Mutating a nanobody against a Peronosporaceae cullin neddylation domain

The target was a cullin neddylation domain-containing protein from Peronosporaceae, possibly one domain of it.

Target sequence: MLTNCSPKVVKVATREVEEDRKMALQASIVRVLKTRRDILEPQLMIEVAEMLVSQFVPTATAIKQNVEILIQKEYLRRHESDPTRFLYAA

Starting nanobody, numbered sequentially along the chain: EVQLVESGGGLVQAGGSLGLSCSASGLDFSKDIMGWYRQAPGKQREFVARILNPAYIYYADTVKGRFTISRDNAKNTVYLQMNSLKPEDTAVYYCSSTDRANREYWGQGTLVTVSS

In silico complex, binder last:
């Protein structure tokens, strides 16, 4: 497979980078939740960003989107009376 | 030794206003997530408001628009301004702090009674 500047090849490489980043975000979120068991959203955002700083700088939106994916997969859940508190569920 | 001391609780008529404060000592206040919770008799403690900084302020839906959380880092104090109070706001209000090591600390509470 040759790397070139064609739009098709560039688009495929960009998708692979995005998928790698998504996997890193999800792994980092799960790792934080496994360690903390119970964490507030601002602290989760800080710890995930600190964990990934040498790889890329995640946006708050990307972290929140992947938190929602992980809730749907039942790796974590929101506290019943405090939607900004996350609990490890897996 | 971490200490959180709430004050400002009391009796107020429905529709009135009351300001709570919480003085913190023994912690690195400016980096902590500060919060208010409340517990009515026979009920579970519930979240009211939380603040880290102006970009991270959260309210429970039941108080949004009526309550305002703020902090003064120079005074190591967090505030809860409560407006348009209702009888269902009657509870013991607790101050909380969560530090960078994810440890939580709690005050002893201050009673707020809203009469109809």
């Amino acid at each position: 497979m040759l790397t070139n500047c064609s739009p098709k090849v560039v688009k495929v490489a960009t998708r692979e980078v995005e998928e790698d980043r998504k996997m890193a975000l999800q792994a980092s979120i799960v790792r934080v939740l496994k360690t903390r068991r119970d964490i507030l959203e601002p602290q989760l955002m800080i710890e995930v960003a600190e964990m990934l700083v040498s790889q890329f700088v995640p946006t708050a939106t990307a972290i929140k989107q992947n938190v929602e994916i992980l809730i749907q997969k039942e790796y974590l859940r929101r506290h019943e009376s405090d939607p900004t508190r996350f609990l490890y569920a897996a | 030794e971490v200490q959180l001391v709430e004050s400002g609780g009391g009796l107020v008529q429905a529709g009135g206003s009351l300001g709570l404060s919480c003085s913190a000592s023994g912690l690195d206040f400016s980096k902590d997530i500060m919060g208010w919770y409340r517990q009515a008799p026979g009920k579970q403690r519930e979240f009211v408001a939380r603040i880290l900084n102006p970009a991270y302020i959260y309210y429970a839906d039941t108080v949004k628009g009526r309550f305002t959380i703020s902090r003064d880092n120079a005074k190591n104090t967090v505030y809860l301004q409560m407006n348009s109070l209702k009888p269902e706001d009657t509870a013991v209000y607790y101050c909380s702090s969560t530090d960078r090591a994810n440890r939580e600390y709690w005050g002893q509470g201050t009673l707020v009674t809203v009469s109809s």

All structures and binding outcomes described here were computed, not measured.

1. The first round combined Y58→S in CDR2 with N102→Y in CDR3. Y58 had hydrogen-bonded to target E41 and rested on P42 and T84, while N102 lay against target R36 and hydrogen-bonded to the backbone of D38. The essential result was a much weaker predicted interaction, and the starting sequence remained the working design. No reliable pose emerged, so either the lost ring at 58 or the added bulk at 102 could have been responsible.

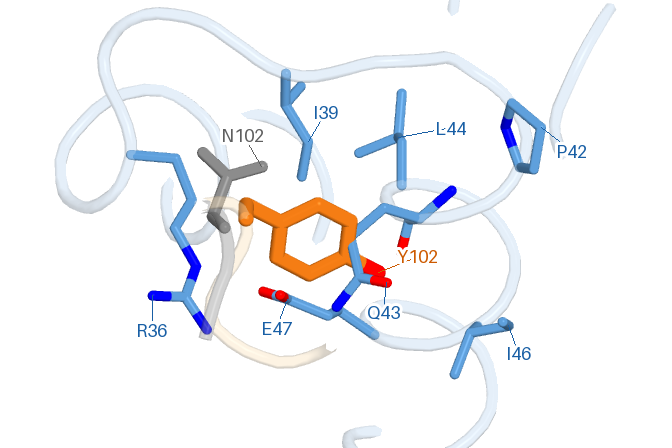
N102→Y, laid onto the earlier pose near target R36, I39 and Q43, with the old side chain gray, the new one orange and target residues blue. The close-ups each come from a single predicted structure, whose polar contacts are dashed; the text follows the consensus of the predictions, so the two can differ.

2. I33→V in CDR1 was paired with D99→S in CDR3. I33 had packed against target L40, P42 and Q43, whereas D99 only grazed Q43. In terms of predicted binding, this was a step backward from the working design. S99 still grazed Q43, but the shorter valine reached only L40 and P42, suggesting that isoleucine's extra carbon helped fill this site.

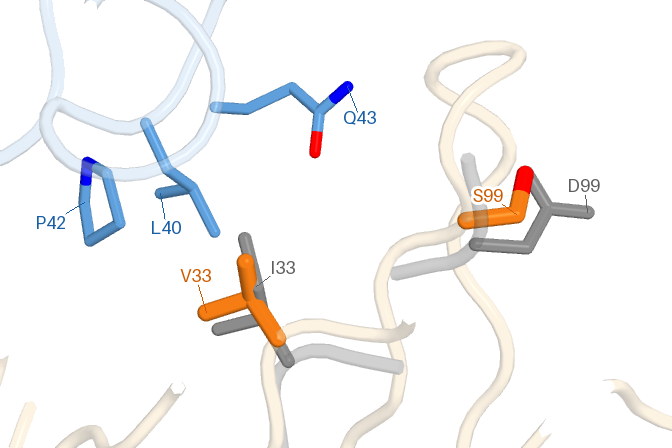
I33→V and D99→S beside target L40, P42 and Q43.

3. L52→M and R100→M came next. L52, in CDR2, had rested on target P42; R100, in CDR3, had formed a salt bridge with target E50 and a backbone hydrogen bond to Q43. The pair was predicted to be highly detrimental to binding. The complex could not be modelled with confidence, but methionine cannot form a salt bridge, which offered one explanation.

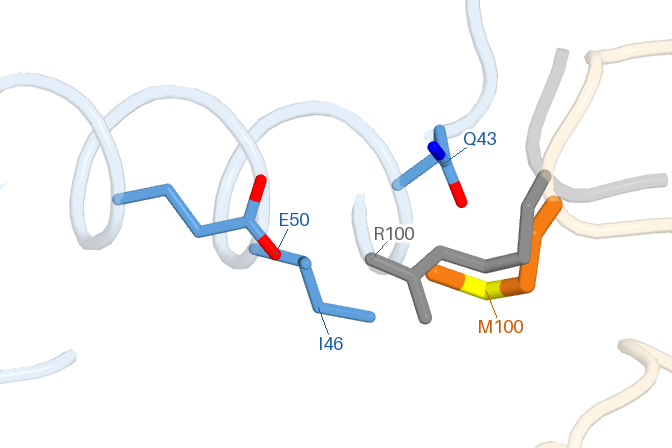
R100→M near target Q43, I46 and E50.

4. A101→Y and E104→L both altered CDR3, where the backbone of A101 had hydrogen-bonded to target R36 and E104 had formed a salt bridge with target R85. The predictions read as a probable large loss of affinity. No dependable pose was found. Leucine may have left R85 without its countercharge, although the tyrosine's effect could not be separated.

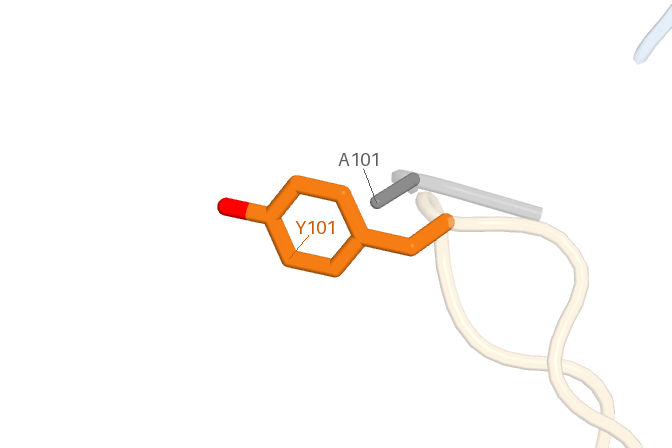
A101→Y, with no target residue close enough to be drawn.

5. Y58→F removed the hydroxyl from the residue that hydrogen-bonded to target E41, and R100→I replaced the partner of target E50. Against the target, this variant registered as a large predicted regression. Its placement was uncertain. Phenylalanine was the more conservative mutation, so suspicion again fell on the loss of arginine's charge.

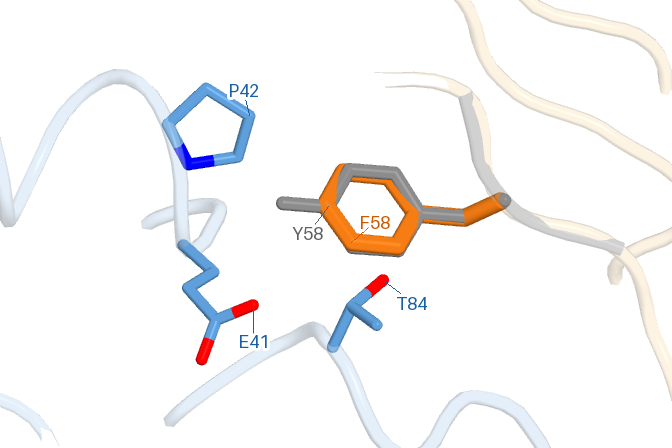
Y58→F, laid onto the earlier pose beside target E41, P42 and T84.

6. L52→F enlarged the side chain resting on target P42, and A101→K altered the residue whose backbone bonded to target R36. The main finding was a stronger predicted interaction, and the variant became the working design. F52 kept P42 and also reached target I46, while K101 only brushed R36. An aromatic ring suits a surface of proline and isoleucine, making wider hydrophobic coverage the likelier cause, though the mutations were not tested apart.

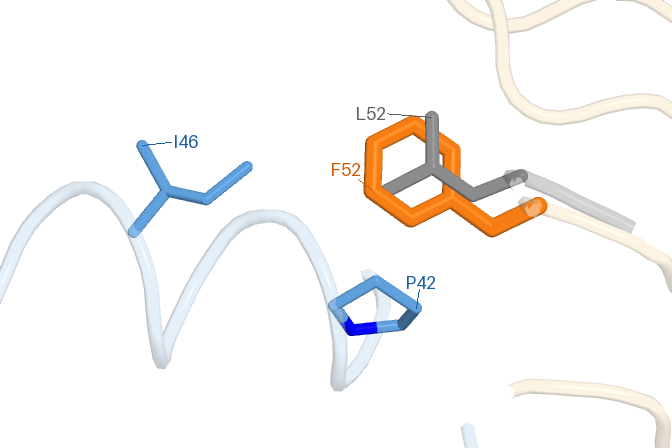
L52→F beside target P42 and I46.

7. A55→D changed a CDR2 residue with no persistent target contact, and T98→V changed a CDR3 residue lying against target L40. For predicted binding, this was an improvement, and both mutations were carried forward. D55 also made no lasting contact, V98 stayed on L40, and the binder's Y56 gained packing against target T84. Exchanging threonine's hydroxyl for a methyl plausibly suited the nonpolar leucine, although an indirect effect of D55 remained possible.

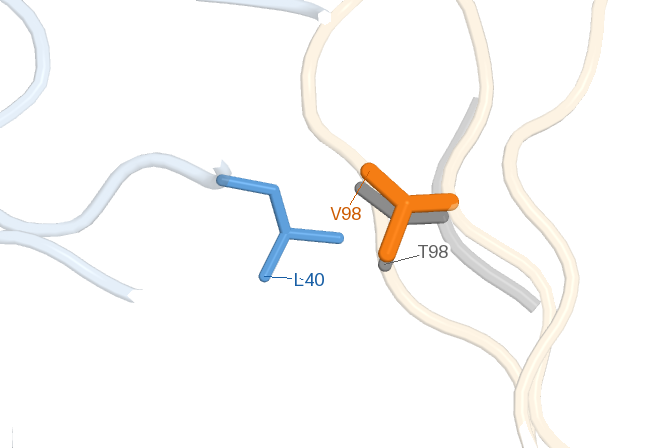
T98→V beside target L40.

8. I33→E was combined with K101→V. I33 had packed against target L40, P42 and Q43, and K101 had made only glancing contact with target R36. Relative to the working design, the pair was expected to harm binding severely. No trustworthy pose resulted. Burying a carboxylate against leucine and proline is generally costly, which may account for the loss.

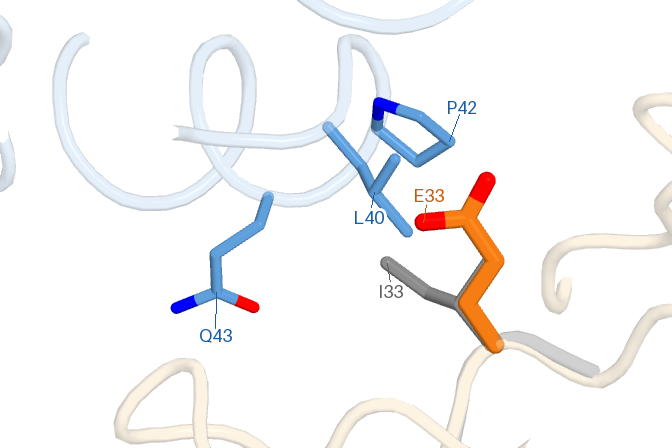
I33→E, laid onto the earlier pose near target L40, P42 and Q43.

9. K101→P and N102→S changed neighbouring CDR3 residues. K101 had skimmed target R36, while N102 had packed against it and hydrogen-bonded to the backbone of target D38. The likely reading was a large fall in predicted affinity. P101 made a backbone hydrogen bond to R36, but S102 lost the D38 bond and only grazed target R36, I39, Q43 and E47. The binder's Y56 also left target T84. Serine may have been too short to secure the loop, and proline may have constrained it.

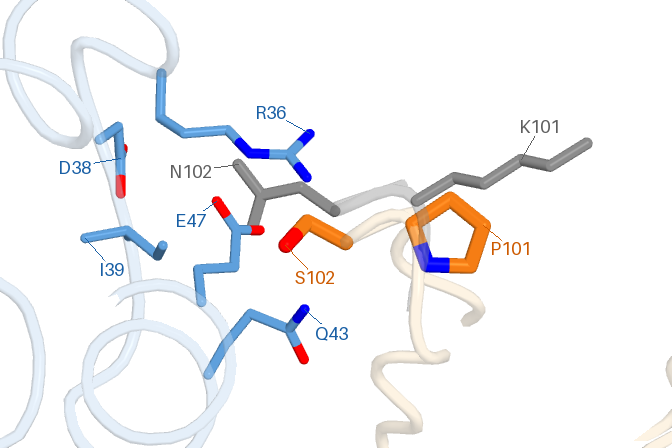
N102→S and K101→P near target R36, D38, I39, Q43 and E47.

10. I33→F was tried with Y58→L. I33 had covered target L40, P42 and Q43, and Y58 by now rested on target P83 and T84. The computed comparison showed a large regression from the working design. The binder could not be placed reliably. Both replacements were hydrophobic, so shape was a possible cause, with the ring at 33 perhaps too bulky.

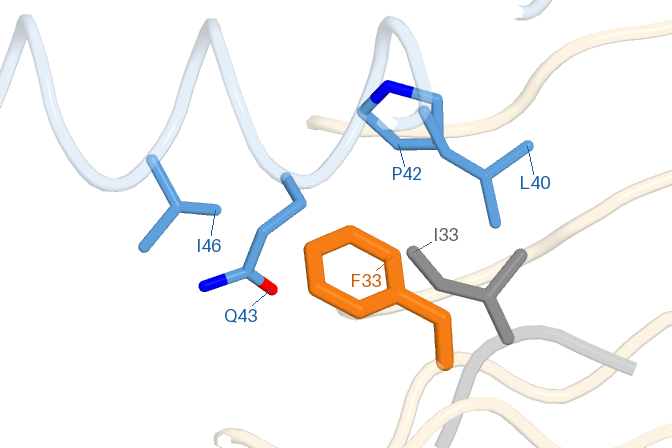
I33→F near target L40, P42, Q43 and I46.

11. D32→S altered a CDR1 residue that had no steady target contact, and Y58→V shortened the side chain on target P83 and T84. The key result was that the predicted interaction strengthened, giving a new working design. S32 made no steady contact either, and V58 packed only on T84, so the contacts did not explain the gain. Compact, β-branched valine may have fitted beside the target loop, or removing the charge at 32 may have helped indirectly.

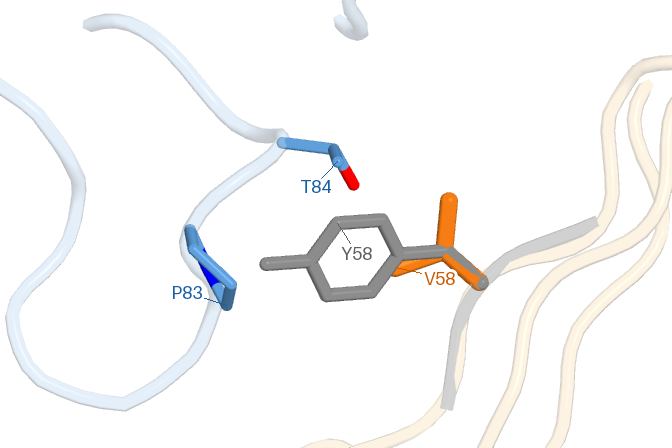
Y58→V beside target P83 and T84.

12. I33→F returned, this time with N102→P. The original residues had engaged target L40, P42 and Q43 (from 33) and R36 and D38 (from 102). In predicted binding, this was a long step backward. F33 packed on target P42 and I46, the binder's F52 lost P42, and P102 lay on target Q43 without the D38 bond. In the framework, Y37 lost its hydrogen bond to target R85 and packed on D82, while F47 gained contacts with target S81 and T84. The binder appeared to have shifted, perhaps pushed by the larger ring or released by the proline.

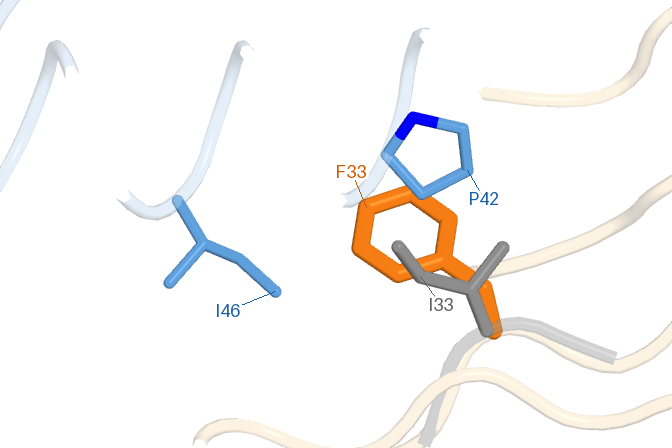
I33→F near target P42 and I46, with the old binder laid onto the new pose.

13. I33→S was joined by R100→L. I33 had sat against target L40, P42 and Q43; R100, besides its bonds to target Q43 and E50, now packed on I46. The combination was predicted to be strongly unfavorable for binding. No convincing pose was obtained. Serine offers little nonpolar surface and leucine no charge, so both sites probably suffered.

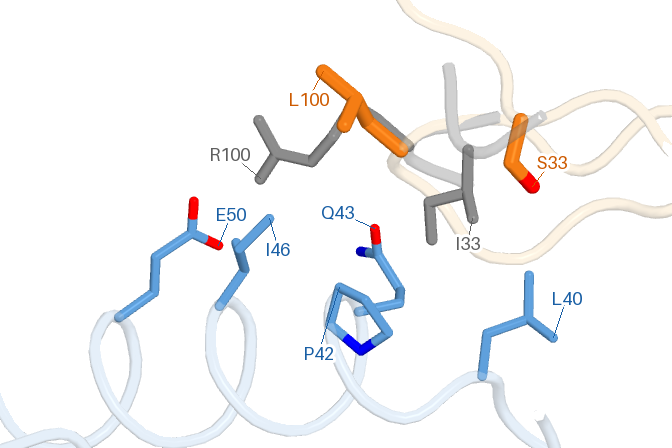
R100→L and I33→S near target L40, P42, Q43, I46 and E50.

14. F52→Y and Y56→L both lay in CDR2. F52 had covered target P42 and I46, while Y56 had hydrogen-bonded to target E41 and packed on E41 and P42. The modelling pointed to a probable steep loss of affinity. Y52 retained both of its partners, but L56 kept only P42. Losing E41 was the visible cost, although the added hydroxyl at 52 may also have been unwelcome on a nonpolar surface.

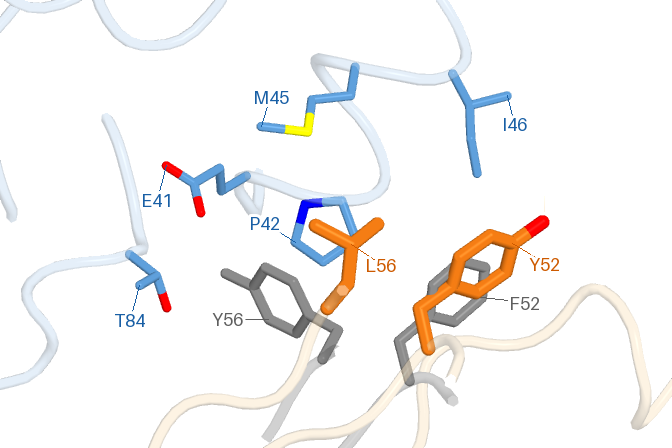
Y56→L and F52→Y near target E41, P42, M45, I46 and T84.

15. F52→L and V58→Y restored starting residues, replacing the ring on target P42 and I46 and the valine on target T84. Set against the working design, the variant was a large predicted regression. L52 scarcely reached P42. Y58 hydrogen-bonded to target E41 and packed on T84, but the binder's Y56 stopped packing on E41 and its F47 left target P83. The regained hydrogen bond apparently could not offset the poorer packing.

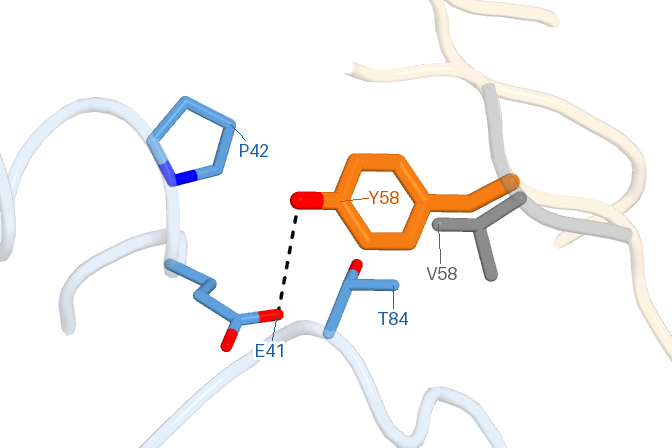
V58→Y beside target E41, P42 and T84.

16. I33→V and F52→T shrank the side chains that together covered target L40, P42, Q43 and I46. The central result was a greatly weakened predicted interaction. V33 lost Q43 and T52 lost I46. In the binder's CDR3, V98 and D99 engaged target Q43 and N102 met I39, while R100 and K101 lost their backbone bonds to Q43 and R36. The loop may have moved toward the vacated space at the expense of its earlier anchors.

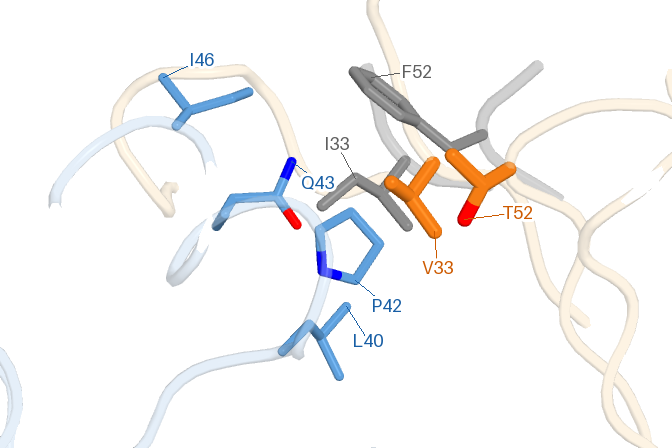
I33→V and F52→T near target L40, P42, Q43 and I46.

17. F52→L was paired with V98→T, reverting the residues on target P42 and I46 and on target L40, respectively. As far as predicted binding went, this was a step back. T98 still packed on L40, whereas L52 lost I46 and barely met P42, consistent with a need for the ring. The loss was smaller than in round 15, hinting that valine mattered more at 58 than at 98.

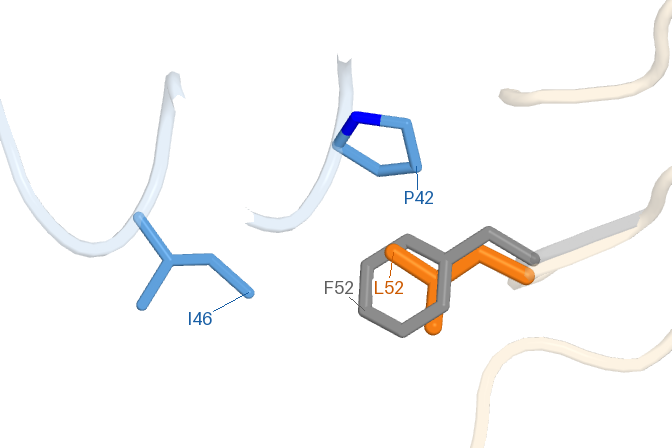
F52→L beside target P42 and I46.

18. R50→K in CDR2 accompanied R100→S. The binder's R50 had packed on target L40, formed a salt bridge with D82 and hydrogen-bonded to T84, despite lying near the like charge of R85. R100 had engaged target Q43, I46 and E50. The pair was expected to be very detrimental to binding. No pose could be assigned confidently. Lysine keeps the charge but lacks arginine's broad hydrogen-bonding group; however, every variant lacking R100 had fared badly, so its own effect remained unresolved.

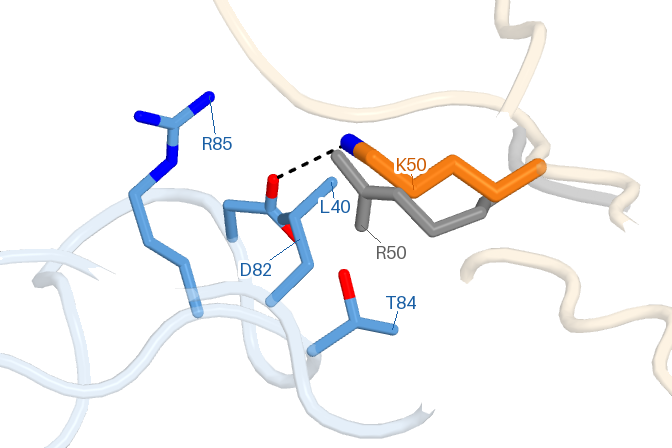
R50→K near target L40, D82, T84 and R85.

The best design overall came from round 11 and carried D32→S, L52→F, A55→D, Y58→V, T98→V and A101→K. It was predicted to bind far better than the starting nanobody, with a confidently modelled interface.

Final sequence: EVQLVESGGGLVQAGGSLGLSCSASGLDFSKSIMGWYRQAPGKQREFVARIFNPDYIVYADTVKGRFTISRDNAKNTVYLQMNSLKPEDTAVYYCSSVDRKNREYWGQGTLVTVSS

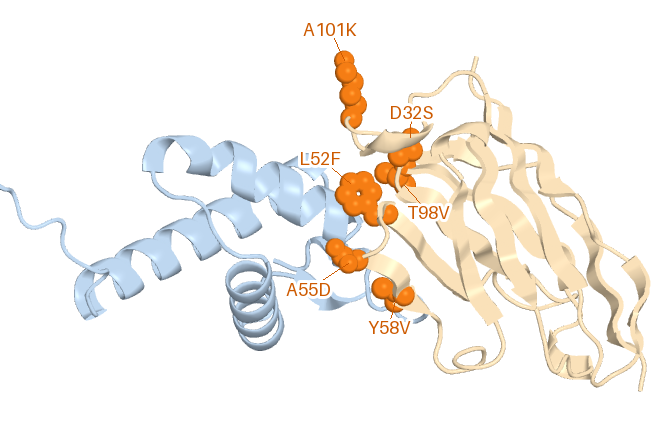
The final complex, with the target pale blue, the binder pale orange and side chains that differ from the start shown as orange spheres.

Because mutations came in pairs, preferences at single positions remain inferences. The predictions favored close hydrophobic coverage of target L40, P42 and I46, supplied by isoleucine at binder position 33, phenylalanine at 52 and valine at 98. Beside this patch, they favored tyrosine at 56 to hydrogen-bond with target E41, and compact valine at 58 against target T84.

Around this core, the favored design paired the binder's R100 with target E50, its R50 with target D82 and its E104 with target R85. N102 bonded to the backbone of target D38, the backbone of K101 to target R36, and the unmutated framework residues Y37 and F47 supported the target's D82–R85 segment. The predictions argued against smaller, bulkier or charged residues at 33, smaller residues at 52, replacing N102 or Y56, and removing the charge at 100 or 104.